Reshaping a minibinder against an Actinomadura universal stress protein

The binder covers the side of one helix on this Actinomadura universal stress protein, along with a neighbouring loop and the start of another helix. Small and aliphatic side chains line the patch, with histidines and arginines around them.

Target sequence: MTACLLLVAEDSPSALDAARYAVDLAHRLGARIRAVNVIADGVLTDAVTRVSGHPDVDGRRDLAGRSVLAHIRHLAGLEDVETETVQRFGDVAECVLDEARRTRPDLIVLGRAGTSPPGGTALAPWARRVLEFAERPVLVVPGGWSRRNPGTP

Starting binder, 89 residues: MDIFYDEPMTDKDGNPVRPLLVFVEPPLTEEQKRDVLAEVSEDYDNVEAVPGPLGRGFIRVNVPADATEAERDEILARVAAIVEKYRRR

Backbone model:
């Protein structure tokens, strides 16, 4: 049975760094990746779409998520890493935990900011919930590990 | 610059397409994005402005699925040239 990494995919620097790390790790392990992108679903956003008459409001959010997943598929393909992608709608932590329960990955991979802000945390609230409630091992990738020049503001 | 074809899909009108995606690091300015979109749209009919990872994605060219490999290669090369032209300005 091929090992599976469940990667949380977002359009953020830390999530993209985690994706690069996950692809490299999967390549080294001969593992496959399941990448999940969660689009936060909001009643007001849906209502604005219908009222505004703009056909692409929900489509733009969908396209953004699909673009992140397409990027991950591209990165994984360059390393011959088998990749499955899925888009979920709803609460990020709930969707990630549900994916982990259903698919039983060997490892959940998520990113965090490279440094903690003063008086704050490097982890998003959804990531803290995943760490607290996951029944599968979780790997946290710090931002900045290999993507950017460390000296750049 | 990453420019590549993604998995086959169906566009909003039901047509089978191969999406060609463009991601640029560092991100293009909004003016550069508009100029690229305008010029690419002169050559190709099914072009969308899309948000992408950290602003790196900005267009998708939905190439007809029945295009040959040679045609896809030519389209990729042409789009890449247009992007590079405006990126260097």
């Amino acid at each position: 049975m091929t090992a599976c990494l469940l990667l949380v995919a977002e359009d953020s620097p830390s999530a993209l760094d985690a994706a690069r790390y996950a692809v490299d790790l999967a390549h080294r392990l001969g593992a496959r990746i399941r990448a999940v992108n969660v689009i936060a679903d909001g009643v007001l956003t849906d209502a604005v779409t219908r009222v505004s008459g703009h056909p692409d409001v929900d489509g733009r959010r969908d396209l953004a998520g699909r673009s992140v997943l397409a990027h991950i598929r591209h990165l994984a393909g360059l390393e011959d890493v088998e990749t499955e992608t899925v888009q979920r709608f709803g609460d990020v932590a709930e969707c990630v935990l549900d994916e982990a329960r259903r698919t039983r990955p060997d490892l959940i991979v998520l990113g965090r900011a490279g440094t903690s802000p003063p008086g704050g945390t490097a982890l998003a609230p959804w990531a803290r919930r995943v760490l607290e409630f996951a029944e599968r091992p979780v790997l946290v990738v710090p931002g900045g590990w290999s993507r950017r020049n460390p000296g750049t503001p | 610059m990453d420019i590549f074809y993604d998995e086959p899909m169906t566009d909003k009108d039901g047509n089978p397409v191969r999406p060609l995606l463009v991601f640029v690091e560092p991100p293009l300015t909004e003016e550069q994005k508009r100029d690229v979109l305008a010029e690419v749209s002169e050559d190709y009919d099914n072009v969308e402005a899309v948000p992408g990872p950290l602003g790196r994605g900005f267009i998708r060219v939905n190439v007809p699925a029945d295009a040959t490999e040679a045609e896809r290669d030519e389209i990729l090369a042409r789009v890449a040239a247009i992007v590079e032209k405006y990126r260097r300005r």

All structures and changes in binding are computed, and none is confirmed by experiment. Each variant is built on the best design so far, the incumbent. Replaced residues are the binder's, and the partners they touch are the target's.

We begin with p.Val50Ile + p.Pro53Lys, on one strand. Val50 touches Leu63, and Pro53 lies against Leu16, Ser67 and His71. Once both replacements are made, the binder is predicted to grip more tightly, and it becomes the incumbent. Ile50 adds Ala64 and Ser67, Lys53 only grazes Asp11, and binder Asp2 now pairs with Arg20. Better packing may contribute, but neither replacement is isolated.

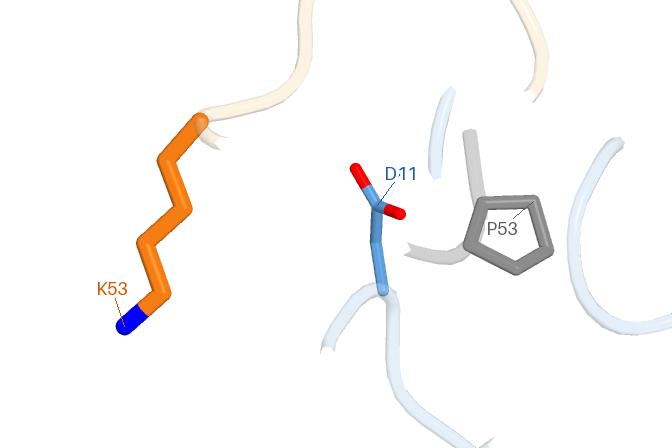
p.Pro53Lys near target Asp11, with the old binder overlaid on the new pose (old side chain gray, new orange, target blue). These views use one predicted model apiece and draw its polar contacts as dashes; only those that persist from model to model count as bonds in the text.

In p.Phe58Tyr, the original ring has no steady partner. With tyrosine, the binder is expected to bind far more avidly, and the replacement is kept. Tyr58 lies across Ser67, Val68 and His71 and hydrogen-bonds to that histidine, so the hydroxyl probably anchors the ring. Binder Asp6 and Met9 also pick up Arg66.

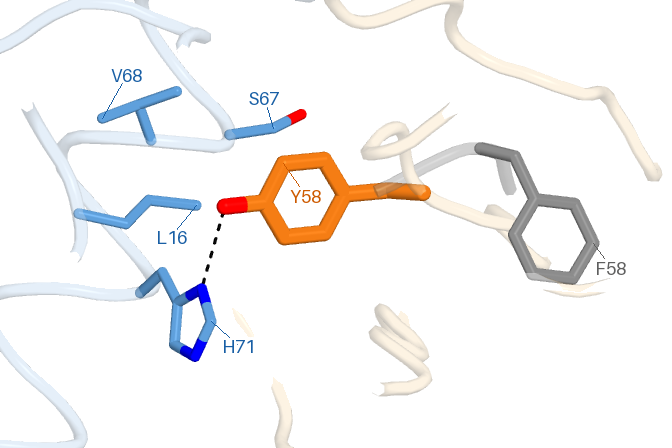
p.Phe58Tyr with target Leu16, Ser67, Val68 and His71.

Next, p.Arg56Ser + p.Arg60Tyr removes arginines resting on Pro13 and Leu63, respectively. In the model, this variant underperforms the incumbent. Ser56 hydrogen-bonds to Asp11 and Tyr60 covers Leu63 and Ser67, but binder Ile50 loses its packing, which may outweigh those gains.

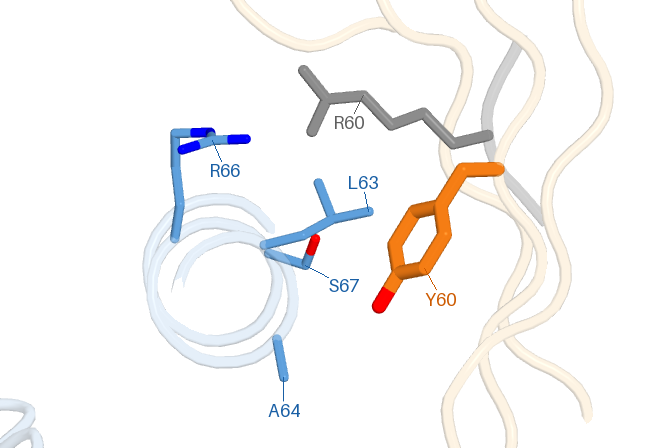
p.Arg60Tyr with target Leu63, Ala64, Arg66 and Ser67.

The pair p.Asp2Pro + p.Glu7Arg replaces two acids: Asp2 engages Arg20 and His71, and Glu7 has a backbone hydrogen bond with Arg66. The change badly hurts predicted binding. No reliable pose emerges, though proline in a strand and added positive charge near target arginines are both plausible liabilities.

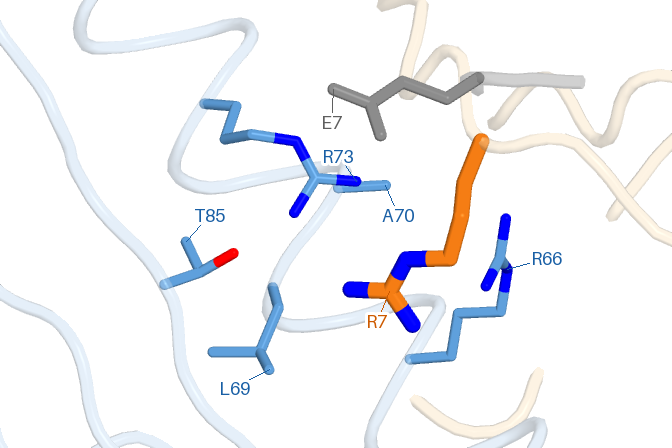
p.Glu7Arg overlaid on the earlier pose, near target Arg66, Ala70 and Arg73.

With p.Phe23Thr, we remove a ring seated on Leu16 and His71. This variant is computed to bind much less tightly. Thr23 merely brushes His71, apparently too short to span the gap, and the binder's Asp6 and Met9 links to Arg66 loosen.

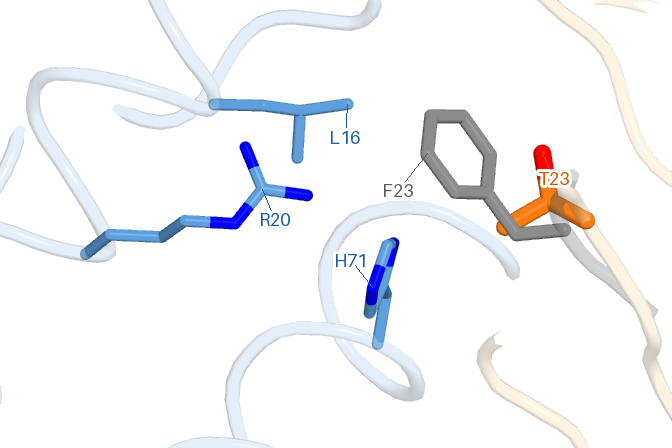
p.Phe23Thr with target Leu16, Arg20 and His71.

For p.Tyr5Trp + p.Arg56Phe, Tyr5 has no lasting contact and Arg56 touches Pro13. Predicted binding gets better, and both replacements carry forward. Phe56 nestles among Asp11, Ser12, Pro13, Leu16 and Val68, while Trp5 stays off the target. Filling that largely nonpolar corner is the likely benefit, though an indirect contribution from Trp5 remains possible.

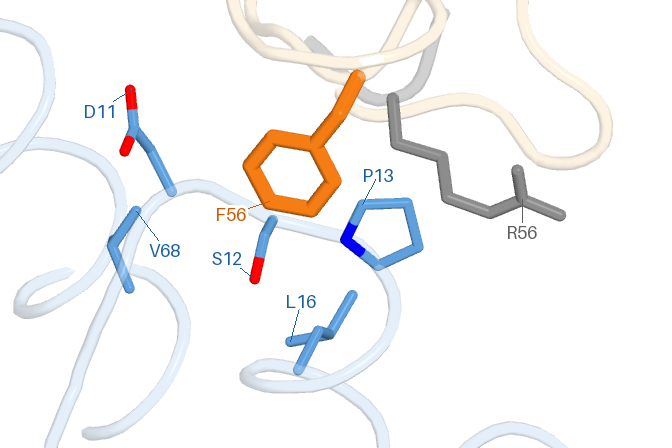
p.Arg56Phe with target Asp11, Ser12, Pro13, Leu16 and Val68.

Then p.Phe56Met swaps the ring in that corner for a flexible chain. The binder is predicted to grip about as tightly, so the incumbent stays. Met56 keeps every partner but Val68, suggesting that hydrophobic bulk matters more than aromaticity.

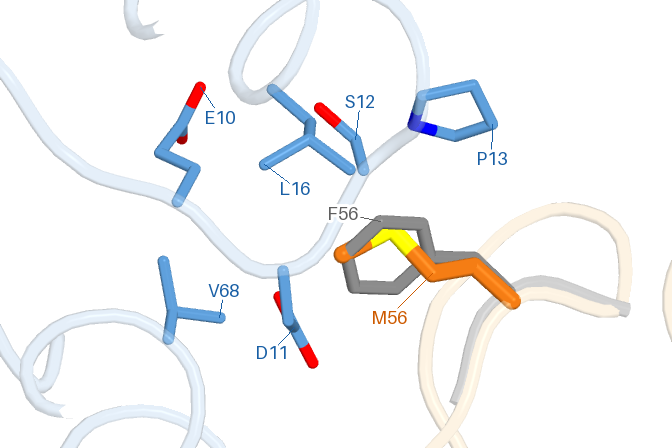
p.Phe56Met with target Asp11, Pro13, Leu16 and Val68.

On its own, p.Arg60Tyr removes a side chain that hydrogen-bonds to Ser67 but sits near the like charge of Arg66. The binder is expected to bind less avidly. Tyr60 retains the hydrogen bond and lies against Leu63, while binder Phe56 loses Val68. Since methionine tolerates that same loss, the contacts offer no clear explanation.

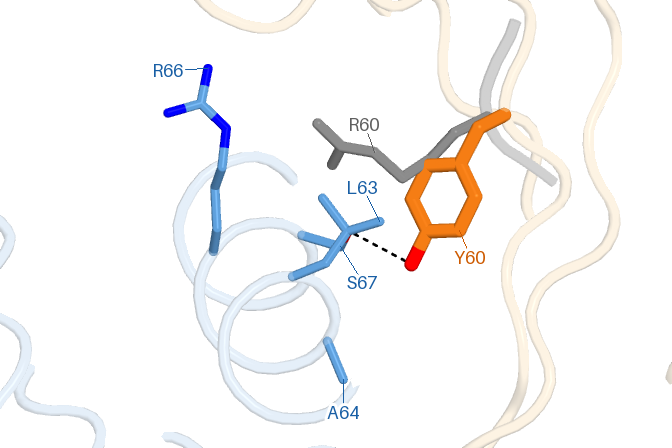
p.Arg60Tyr beside target Leu63, Arg66 and Ser67.

In p.Asp6Asn + p.Phe23Tyr, Asp6 starts with salt bridges to Arg66 and Arg73, and Phe23 sits on Leu16 and His71. With both in place, the modelled binder falls far short of the incumbent. Tyr23 keeps its partners, whereas Asn6 trades the salt bridges for a hydrogen bond to Arg73. Lost charge is a likely cause, though the added hydroxyl could also cost something.

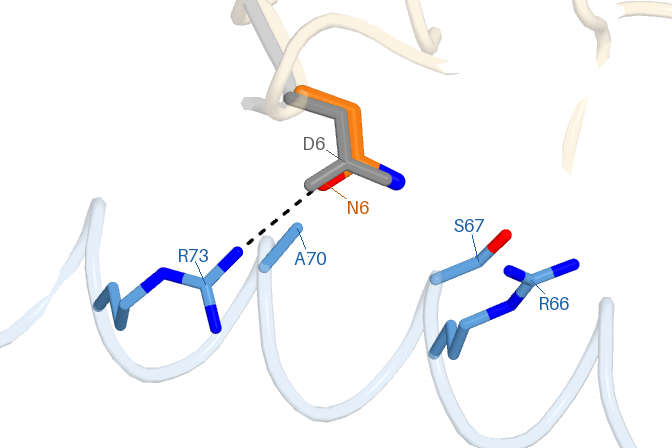
p.Asp6Asn with target Arg66, Ala70 and Arg73.

The pair p.Phe4Leu + p.Leu21Ile alters Phe4, which covers Ala70, His71 and His74, and Leu21, which touches Ser67. The change is roughly neutral for predicted binding and is not kept. Both new side chains retain the old partners.

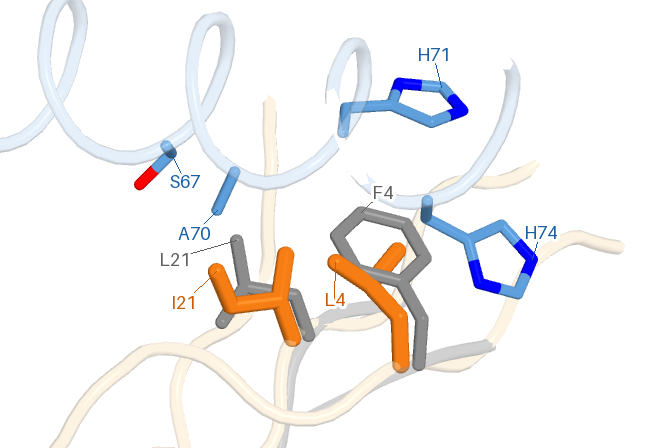
p.Phe4Leu + p.Leu21Ile with target Ser67, Ala70, His71 and His74.

Taken alone, p.Phe4Leu removes the same ring from Ala70, His71 and His74. This variant is computed to bind far less tightly. Leu4 still reaches those residues, so the contacts do not explain the drop. Ile21 may compensate in the paired variant, but leucine is evidently no dependable substitute.

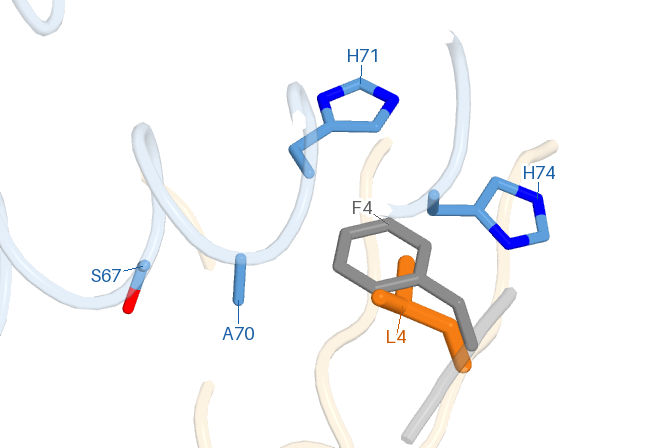
p.Phe4Leu with target Ala70, His71 and His74.

For p.Pro51Tyr + p.Tyr58His, Pro51 only skims Asp11, while Tyr58 holds Ser67, Val68 and His71. Predicted binding gets worse. The pose shifts, Tyr51 grazes Ala64, and His58 engages only Ser67. The smaller ring may fail to reach His71, although either replacement could move the binder.

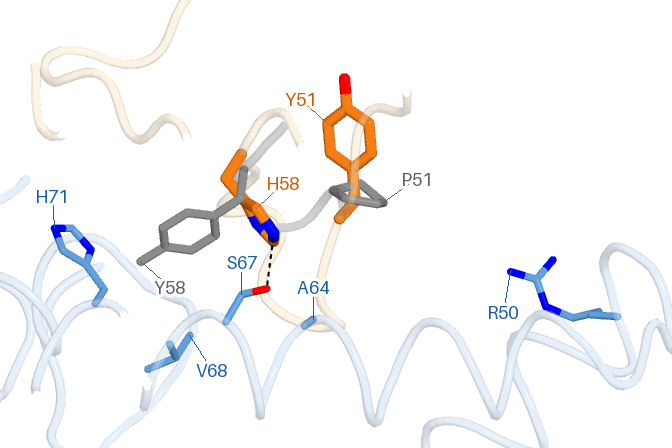
p.Pro51Tyr + p.Tyr58His with target Ala64, Ser67, Val68 and His71.

With p.Tyr58Leu, both that ring and its hydroxyl, beside His71, are removed. The binder is predicted to grip much more loosely. Leu58 finds no steady partner, the pose shifts, and binder Asp6, Glu7 and Met9 lose interactions with Arg66. This supports the idea that tyrosine sets the binder's position along the helix.

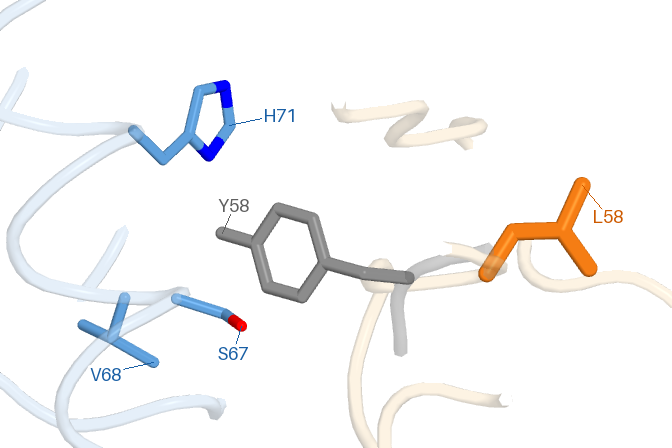
p.Tyr58Leu with target Ser67, Val68 and His71.

The pair p.Glu48Phe + p.Lys53Glu changes the rim, where Glu48 brushes target Arg60 and Leu63, and Lys53 skims Asp11, Ser12 and Pro13. The binder is expected to bind much as before, and the incumbent stays. Phe48 settles on Leu63 and Glu53 makes no lasting contact, consistent with peripheral roles.

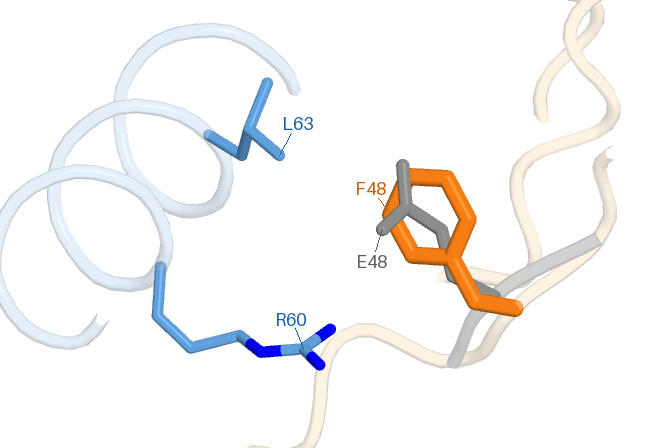
p.Glu48Phe with target Arg60 and Leu63.

In p.Phe56Leu + p.Arg60Ser, the binder gives up the ring beside Pro13 and Leu16 and the arginine bonded to Ser67. In the model it matches the incumbent, without displacing it. Ser60 is disengaged, but Leu56 keeps most of the corner and forms a backbone-to-backbone hydrogen bond with Asp11. Binder Lys53 and Leu54 add backbone bonds there, perhaps offsetting the losses.

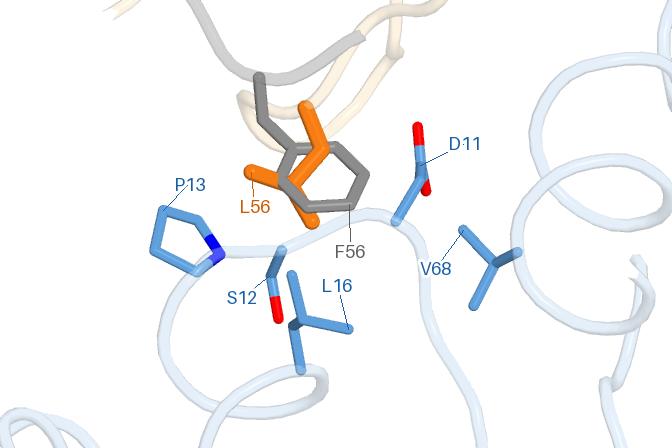
p.Phe56Leu with target Asp11, Ser12, Pro13 and Leu16.

Next, p.Phe23Ala + p.Phe56Arg removes both rings that touch Leu16. The change hurts predicted binding. Ala23 scarcely reaches His71, and Arg56 keeps only Pro13 and Leu16, so reduced nonpolar packing is the probable cost.

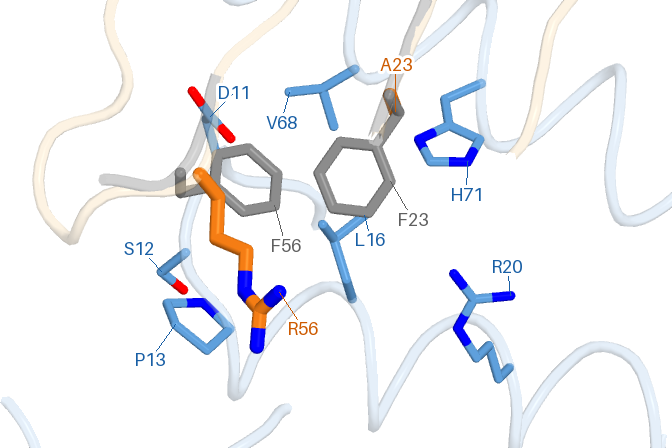
p.Phe23Ala + p.Phe56Arg with target Pro13, Leu16, Val68 and His71.

For p.Met9Phe + p.Phe56Gly, Met9 leans on Arg66 and Phe56 fills the corner by Pro13. This variant is computed to bind less tightly. Phe9 still touches Arg66, but Gly56 leaves the corner empty, and binder Asp6 and Glu7 lose their bonds to Arg66. Either loss could matter.

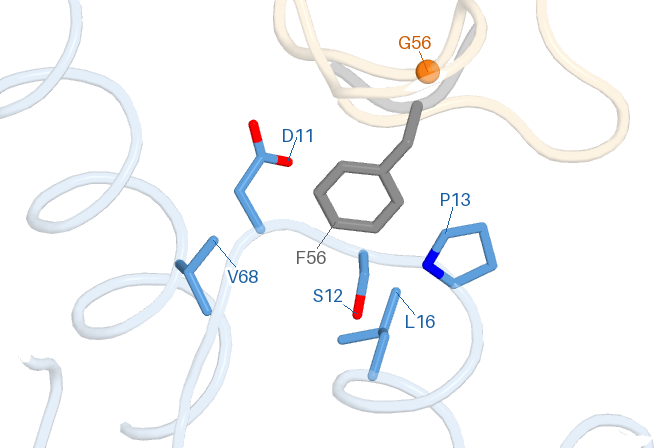
p.Phe56Gly with target Asp11, Pro13, Leu16 and Val68.

With p.Phe23His, the ring on Leu16 and His71 becomes polar. Predicted binding stays about where it was, and phenylalanine is retained. His23 keeps both partners, suggesting that a flat ring supplies what threonine cannot.

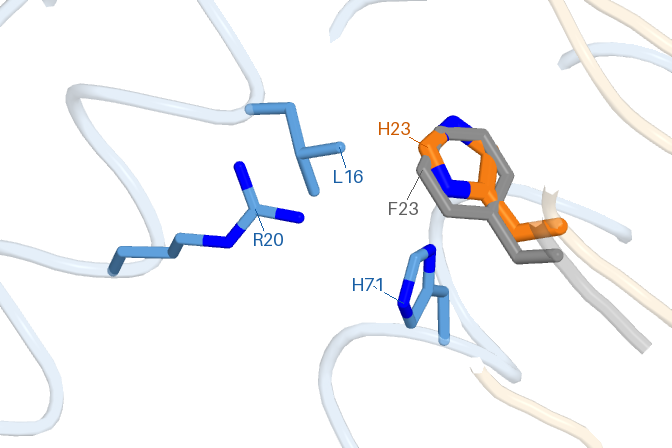
p.Phe23His with target Leu16, Arg20 and His71.

The best design carries p.Tyr5Trp + p.Val50Ile + p.Pro53Lys + p.Arg56Phe + p.Phe58Tyr. It is predicted to bind far better than the starting binder, with a confidently modelled interface.

Final sequence: MDIFWDEPMTDKDGNPVRPLLVFVEPPLTEEQKRDVLAEVSEDYDNVEAIPGKLGFGYIRVNVPADATEAERDEILARVAAIVEKYRRR

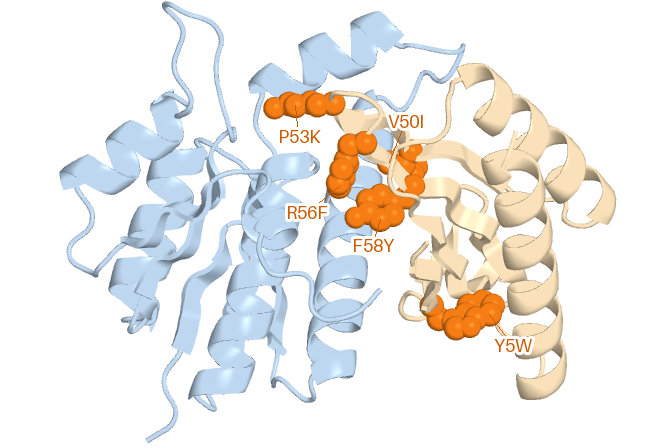
The final complex, with the target pale blue, the binder pale orange and the changed side chains as orange spheres.

The predictions favor a binder whose strands lay rings around target His71. Position 58 does best with tyrosine, which both packs and hydrogen-bonds. Position 4 is safest as phenylalanine, and position 23 accepts phenylalanine or histidine. Position 56 wants a sizeable hydrophobe against Pro13 and Leu16: phenylalanine, methionine or, at least alongside Ser60, leucine. Binder Ile50 extends the packing to Leu63 and Ala64, while Asp2, Glu25 and Asp6 meet the target's Arg20, Arg66 and Arg73.

The predictions argue against threonine at binder position 23, leucine or phenylalanine at 58, tyrosine at 60 and a lone leucine replacement at 4. On the weaker evidence of paired replacements, they also disfavor removing the acids near the binder's amino terminus or making position 56 tiny or charged.